The target, UPF0235 protein OM076_24185 from Solirubrobacterales: MTDVSVRLQPRARRDEVVGERAGAIVIRVTAPPVDGKANAALCALVARAAGVPPSRVSVVRGQTSRDKVVRVEGVDEELLKKALLSQSSN

The starting design, a 93-residue minibinder: SAALRELRRAFRGFFGPRDYEETMRLVREEGISRAQLRRMARAVRRLMAGDDEAVYSLNEAFEEANPRGFERYYRLARRNYRRLLAERARAAQ

The predicted pose of the binder on its target:
Amino acid sequence: MTDVSVRLQPRARRDEVVGERAGAIVIRVTAPPVDGKANAALCALVARAAGVPPSRVSVVRGQTSRDKVVRVEGVDEELLKKALLSQSSN
Amino acid sequence: SAALRELRRAFRGFFGPRDYEETMRLVREEGISRAQLRRMARAVRRLMAGDDEAVYSLNEAFEEANPRGFERYYRLARRNYRRLLAERARAAQ
């Protein structure tokens, strides 16, 4: 299992991976930062990028903060980061 | 203090009256610094202006200032933010 640091930007215009800053992957989601909606959207995005079912992705730290740790089961760290960052927009 | 007055104004704009009183009780519970009070006020003003990321700024500032009271604060803030989102959605229709 792999943990990746994420900085989440909610209520964005579209879902996207922005890039990496200070050791965290910056991710935008359209969902609001309430009732776990932004966290669920984040997990869905990460699952799609990693090619794993959503049940293998969870927020394990920072549920109420922009700075989060996301756990992904069954994907190597290097492959996970490459998959996420290959989706970044410039 | 000026920082406390600034926070009161901001919180009155966001929280319903009962939730305002309870949230202010939690703020005063731990002897929060002037800088922390201003940080919270700025976060609420940003949130009311439509910067929804400021929810995280407010959560982080409150948790740092009063970790014991954070869960109670969060339930109050969540309820009022849901109300704000619903009001915005209706206004957009």

The site is mostly loops. On the target, P10 and R11 lie in one stretch, P32, P33, V34 and D35 in another, and T64, S65 and R66 in a third, with strand residues L8 and K68 and helical K37 and A38 nearby. The binder meets this surface with helix 4, which includes positions 52 to 60, and helix 5, which includes 70 to 88. All structures and binding effects described here are predicted by computation, not measured in a laboratory.

## Design 1: T23A/Y56W

The binder's T23, in helix 2, has no lasting contact with the target, while Y56 lies against target P10, P33, T64, S65 and R66. Mutating both is predicted to impair binding severely. No reliable complex emerges. The likelier cause is tryptophan crowding a space where the target's loops converge, though T23A could affect the binder's fold.

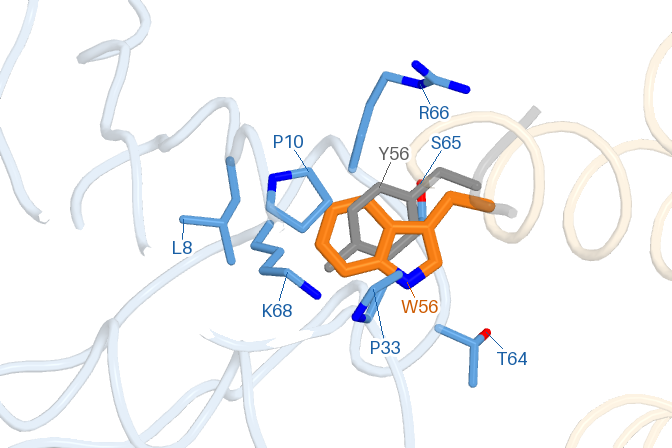
Y56W near target P10, P33 and R66, with the old side chain gray, the new one orange and target residues blue. Each close-up shows one of several predicted models, with close polar atoms joined by dashes; the description keeps to bonds found in a majority of the models.

## Design 2: Y56R/F70A

Y56 is again replaced, along with binder F70, which rests on target T64. Predicted binding falls far below that of the starting design, and the binder's position becomes uncertain. Both mutations remove an aromatic ring beside T64, and arginine may also be repelled by target R66.

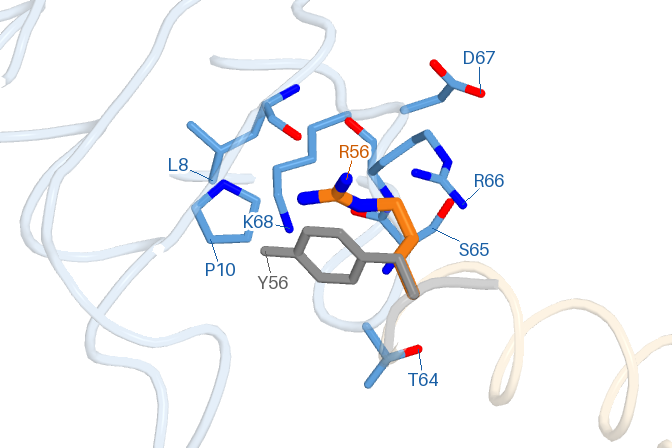
Y56R, overlaid on the earlier pose, near target P10, T64 and R66.

## Design 3: R78Y/Y81W

In helix 5, R78 touches target V34 and forms a salt bridge with D35, while Y81 covers P33 and V34. The pair is predicted to impair binding greatly. With no dependable pose to inspect, the lost charge pair and the bulkier ring are both plausible causes.

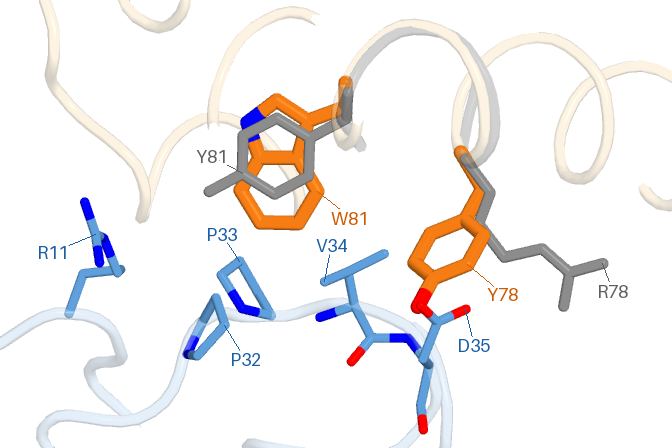
Y81W and R78Y, overlaid on the earlier pose, beside target P32 to D35.

## Design 4: E53D/R82Y

Binder E53 touches target P10 and R66 and pairs with the arginine's charge; binder R82 forms a salt bridge with target D35. These mutations are predicted to improve binding greatly, making this the best design so far, and both are carried forward.

D53 keeps the salt bridge and the P10 contact, and adds a backbone hydrogen bond with R66. Y82 lies against V34 and D35 and hydrogen-bonds to D35 and K37. Elsewhere, binder Y74 gains a hydrogen bond to the D35 backbone and Y81 reaches P32, although E60 loses its hydrogen bond to S65 and R88 approaches the like-charged target R11. The shorter acid may let helix 4 sit closer, while tyrosine supplies both a flat surface and a polar tip. Their shares of the gain cannot be separated.

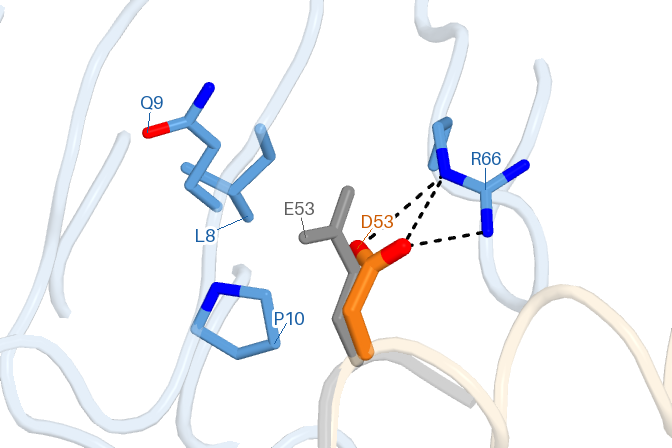
E53D beside target P10 and R66.

## Design 5: N59I/Y74V

Binder N59 hydrogen-bonds to the backbone of target T64. Y74 touches T64 and hydrogen-bonds to the backbone of D35. Against the best design so far, the change is predicted to impair binding sharply, and no trustworthy arrangement is found. Isoleucine cannot replace the amide's hydrogen bond, and valine may be too short to reach T64.

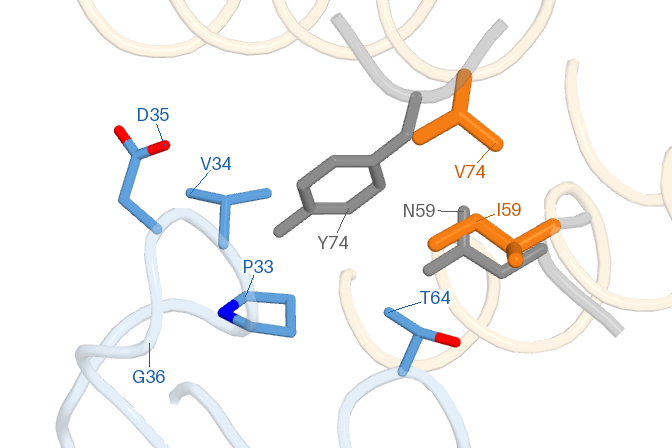
Y74V and N59I near target T64 and P33 to G36.

## Design 6: D53Q/E60L

Both binder acids form salt bridges with target R66. D53 also touches P10, while E60 touches S65 and hydrogen-bonds to the R66 backbone. A large loss of binding is predicted. The complex is poorly defined, plausibly because two negative charges around the arginine vanish together.

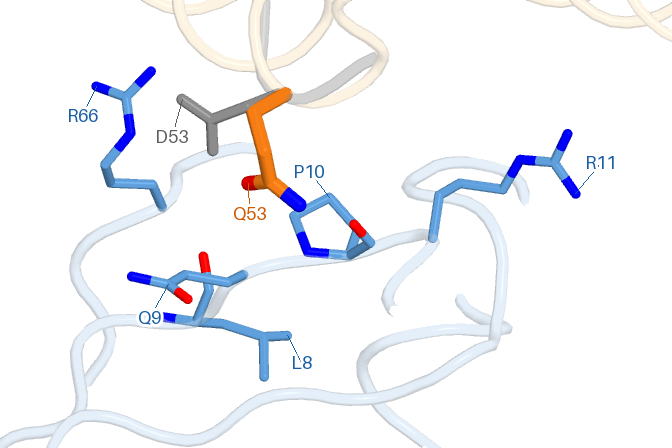
D53Q, overlaid on the earlier pose, near target P10 and R66.

## Design 7: D53L/E60Y

The same two partners of target R66 now become leucine and tyrosine. This too is predicted to impair binding severely, leaving no credible pose. Added hydrophobic surface seems a poor substitute for charge pairing here.

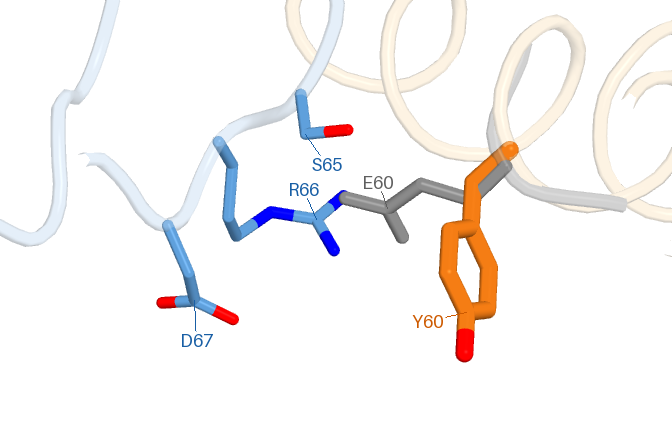
E60Y, overlaid on the earlier pose, beside target S65, R66 and D67.

## Design 8: Y56D/R78V

Binder Y56 sits among the target's loops, and R78 forms a salt bridge with D35. The double mutation is predicted to impair binding greatly. The binder finds no settled position. Aspartate could in principle attract R66, but probably cannot replace a ring resting on two prolines, and valine gives up the charge pair with D35.

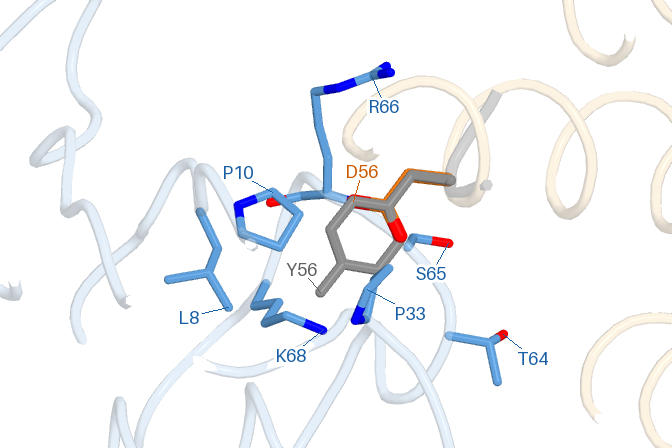
Y56D, overlaid on the earlier pose, among target P10, P33 and R66.

## Design 9: E60R/Y81W

Binder E60 pairs with target R66 but also lies near the negative D67; Y81 spans P32, P33 and V34. Predicted binding is much weaker, and the docking is unresolved. Any attraction of R60 to D67 may be outweighed by repulsion from R66. Tryptophan at 81 may also fit poorly, as suspected in design 3.

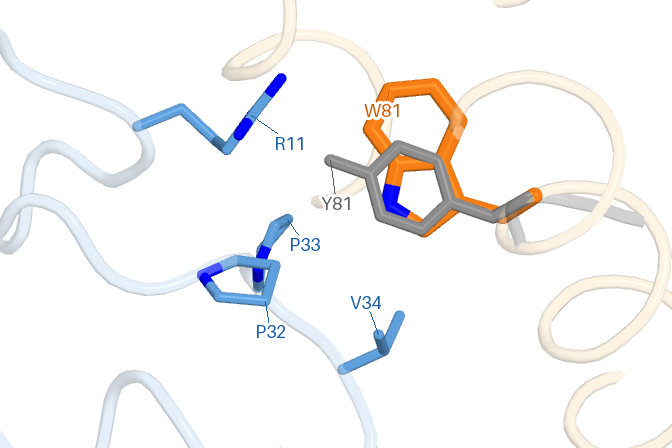
Y81W, overlaid on the earlier pose, beside target R11 and P32 to V34.

## Design 10: E60A/F70M

These mutations replace binder E60, which contacts target S65 and R66, and F70, which leans on T64. Together they are predicted to impair binding substantially. A60 makes no persistent contact, and M70 only grazes T64. The loss probably reflects thinner coverage of this loop, with a salt bridge gone and a flexible chain replacing a rigid ring.

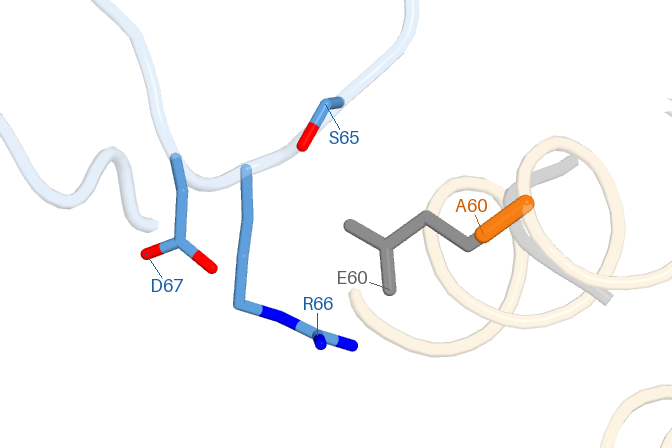
E60A beside target S65, R66 and D67.

## Design 11: Y74L/L85D

Binder Y74 touches target T64 and hydrogen-bonds to the D35 backbone, while L85 only brushes R11. The pair is predicted to improve binding. This becomes the best design so far, with both mutations added to E53D/R82Y.

L74 gives up the hydrogen bond but still meets T64, and D85 forms a salt bridge with R11. Binder D52 gains contact with P33, while E60 loses its hydrogen bond to the R66 backbone. Turning a marginal hydrophobic contact into a charge pair is a plausible source of the gain, though neither mutation is tested alone. The tyrosine hydroxyl at 74 appears dispensable in this setting.

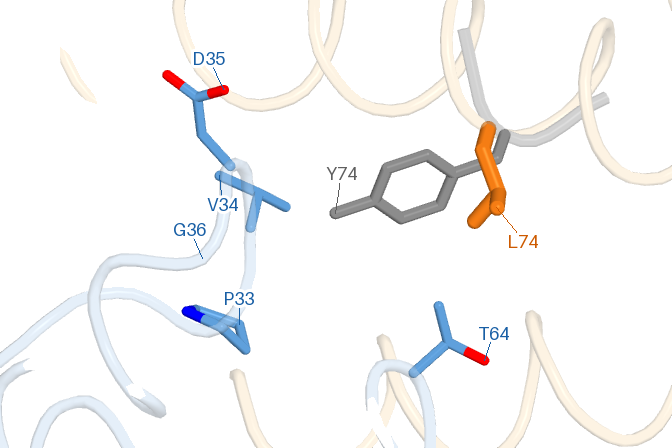
Y74L near target T64 and D35.

## Design 12: V55T/Y82L

Binder V55 rests on target P33, and Y82 covers V34 and D35 while hydrogen-bonding to D35. Relative to design 11, these mutations are predicted to impair binding greatly. T55 still meets P33, but L82 scarcely reaches V34 and loses D35. That loss is the more visible explanation, although threonine also brings a polar group to a nonpolar contact.

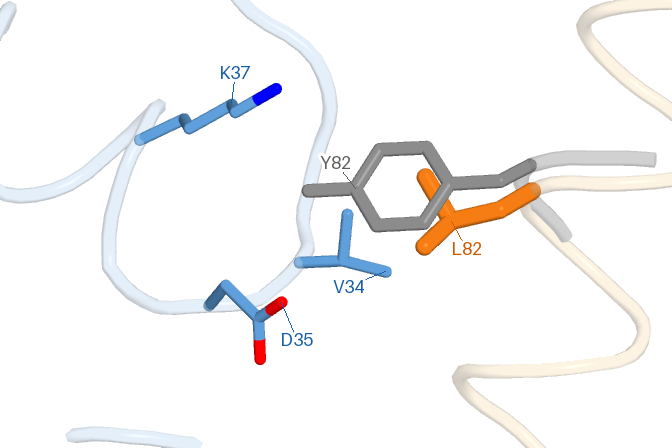
Y82L near target V34, D35 and K37.

## Design 13: D53E/Y82R

Two starting residues return, replacing D53, which holds target R66 by a salt bridge and a backbone hydrogen bond, and Y82, which lies on V34 and D35. The reversal is predicted to impair binding strongly.

E53 forms salt bridges with target R7 and R66 and touches P10, but lacks the backbone hydrogen bond. R82 pairs with D35 without covering V34, and binder E60 meets S65. Extra salt bridges apparently do not compensate for the fit of aspartate and tyrosine.

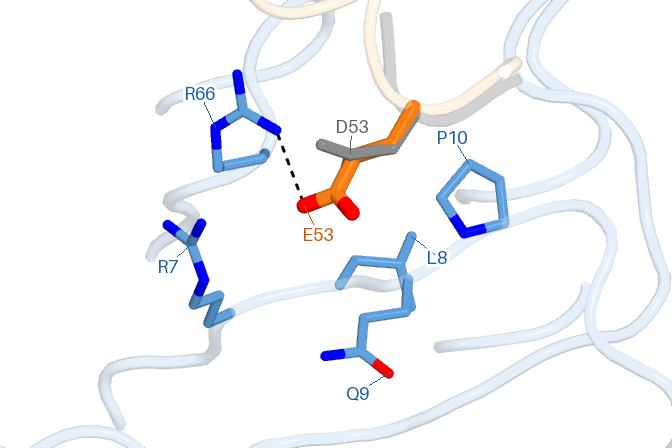
D53E near target R7, P10 and R66.

## Design 14: V55Y/Y56G

Binder V55 and Y56 both touch target P33, with Y56 extending to P10 and T64 to R66. Shifting the ring one position is predicted to impair binding severely. No convincing complex forms. Neighboring helical residues point about 100 degrees apart, so Y55 is unlikely to fill the vacancy, and glycine may also loosen the helix.

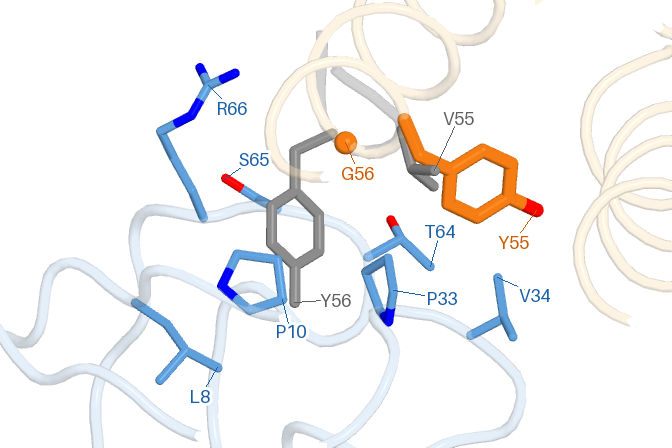
Y56G and V55Y, overlaid on the earlier pose, near target P10, P33 and R66.

## Design 15: D52W/D85W

Binder D52 and D85 each form a salt bridge with target R11, and D52 also lies against R11 and P33. With tryptophan at both positions, predicted binding drops steeply.

W52 still touches R11 and P33, W85 meets P32, and binder Y82 reaches K37. However, both salt bridges disappear, and binder Y81 loses a hydrogen bond to R11 and its contacts with P32 and P33. The large rings seem to displace a useful neighbor while leaving R11 without its acidic partners.

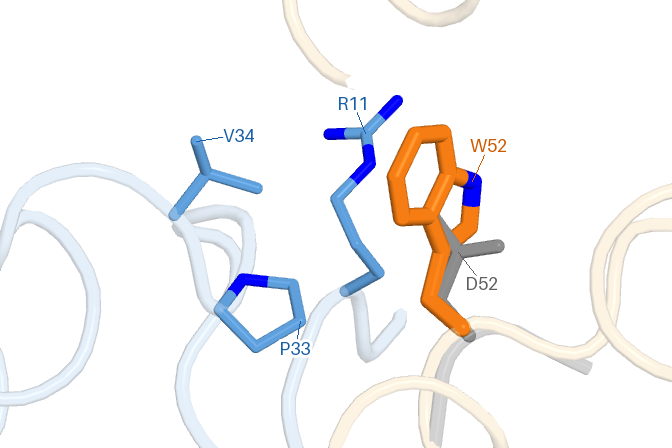
D52W beside target R11, P33 and V34.

## Design 16: V55Y/Y82R

The small V55 on target P33 is replaced together with Y82, the ring over V34 and D35. The result is a large predicted impairment of binding. Y55 touches P33 and V34, and R82 pairs with D35, but binder D52 loses P33 and R78 loses D35 entirely. The bulk at 55 may shift the interface, or R82 may compete with R78 for the same acid.

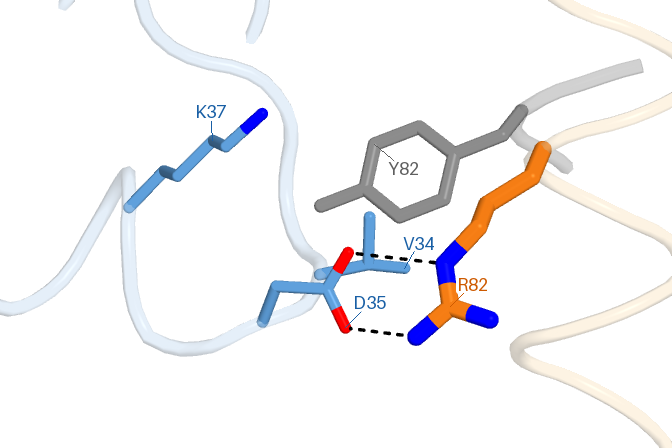
Y82R near target V34, D35 and K37.

## Design 17: S57D/Y82R

Binder S57 hydrogen-bonds to target R66, and Y82 contacts V34 and D35. This combination is predicted to impair binding, though less than the other designs carrying Y82R.

D57 forms a salt bridge with R66, and R82 forms one with D35. Binder D53 regains P10, and R88 moves away from R11. These changes look favorable, so the lost tyrosine contacts are the likeliest cost; the effect of S57D alone remains unknown.

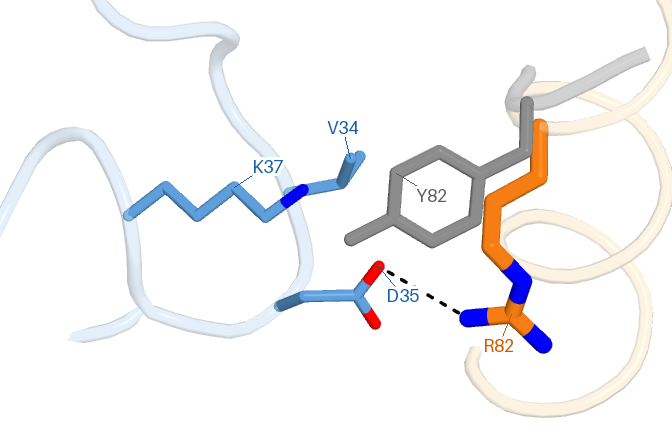
Y82R beside target D35, with V34 and K37 nearby.

## Design 18: D53E/N59R

Binder D53 engages target R66, and N59 hydrogen-bonds to the T64 backbone. Lengthening both side chains is predicted to impair binding greatly. The binder cannot be placed with confidence. Since E53 is compatible with a defined complex in other designs, suspicion falls on the long, positive R59 replacing a compact amide.

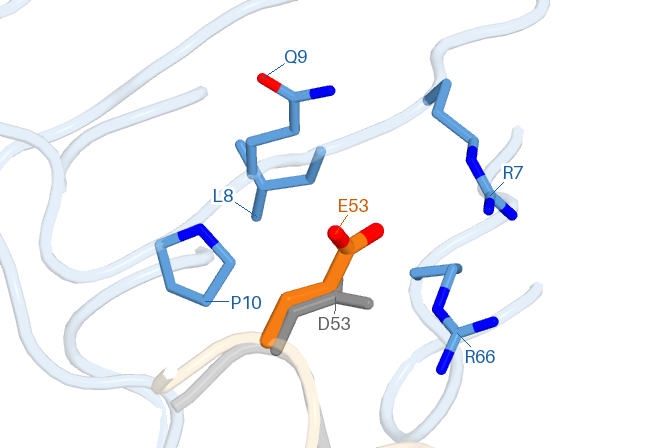
D53E beside target R7, P10 and R66.

## Design 19: D52E/Y56L

Binder D52 pairs with target R11 and touches P33, while Y56 bridges P10, P33 and T64 to R66. A marked loss of binding is predicted, with no well-defined pose. Glutamate keeps the charge but changes its reach, and leucine probably lacks the breadth to span these loops.

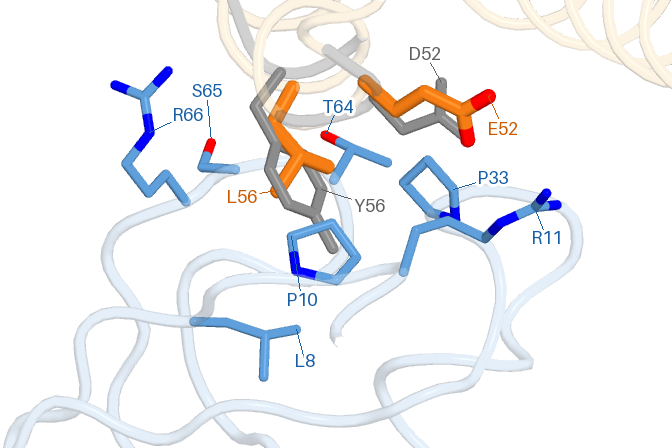
Y56L and D52E near target P10, R11, P33 and R66.

## What the target favors

The best design overall is design 11, which carries E53D/Y74L/R82Y/L85D. It has a confidently modelled interface and is predicted to bind far better than the starting design.

Its sequence: SAALRELRRAFRGFFGPRDYEETMRLVREEGISRAQLRRMARAVRRLMAGDDDAVYSLNEAFEEANPRGFERYLRLARRNYYRLDAERARAAQ

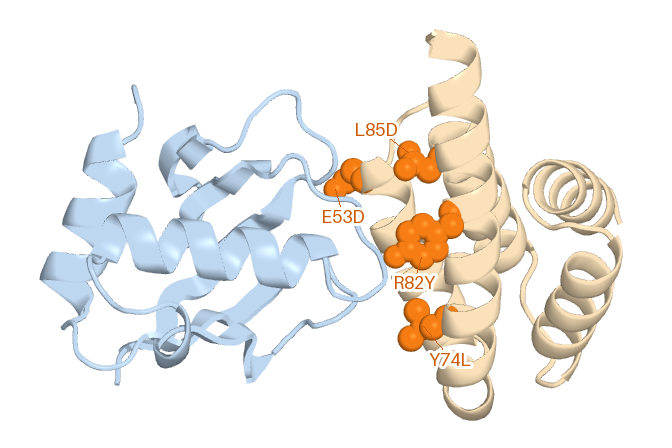
The final complex, with the target pale blue, the binder pale orange and side chains that differ from the start shown as orange spheres.

Because the mutations come in pairs, preferences at single positions are inferences. The predictions favor tyrosine at binder position 56, between the target's prolines and its T64 to R66 loop; every design replacing it fares much worse. They also favor tyrosines at 81 and 82 along P32 to D35, a compact V55 on P33, and hydrophobic F70 and L74 against T64.

Around this core, the predictions favor short acids facing the target's arginines: D52 and D85 for R11, and D53 for R66. R78 complements target D35, while S57 and N59 supply hydrogen bonds to R66 and the T64 backbone. Designs replacing E60 all fare poorly, although it makes no steady contact in the final model. Binder R46 and R88 remain near the like-charged R66 and R11, and are untested.

The predictions argue against stripping acids from around the target's arginines, enlarging the rings at 56 or 81, and trading Y82 for leucine or arginine. On this surface, a new salt bridge appears most useful when it replaces a marginal contact and leaves the aromatic core intact.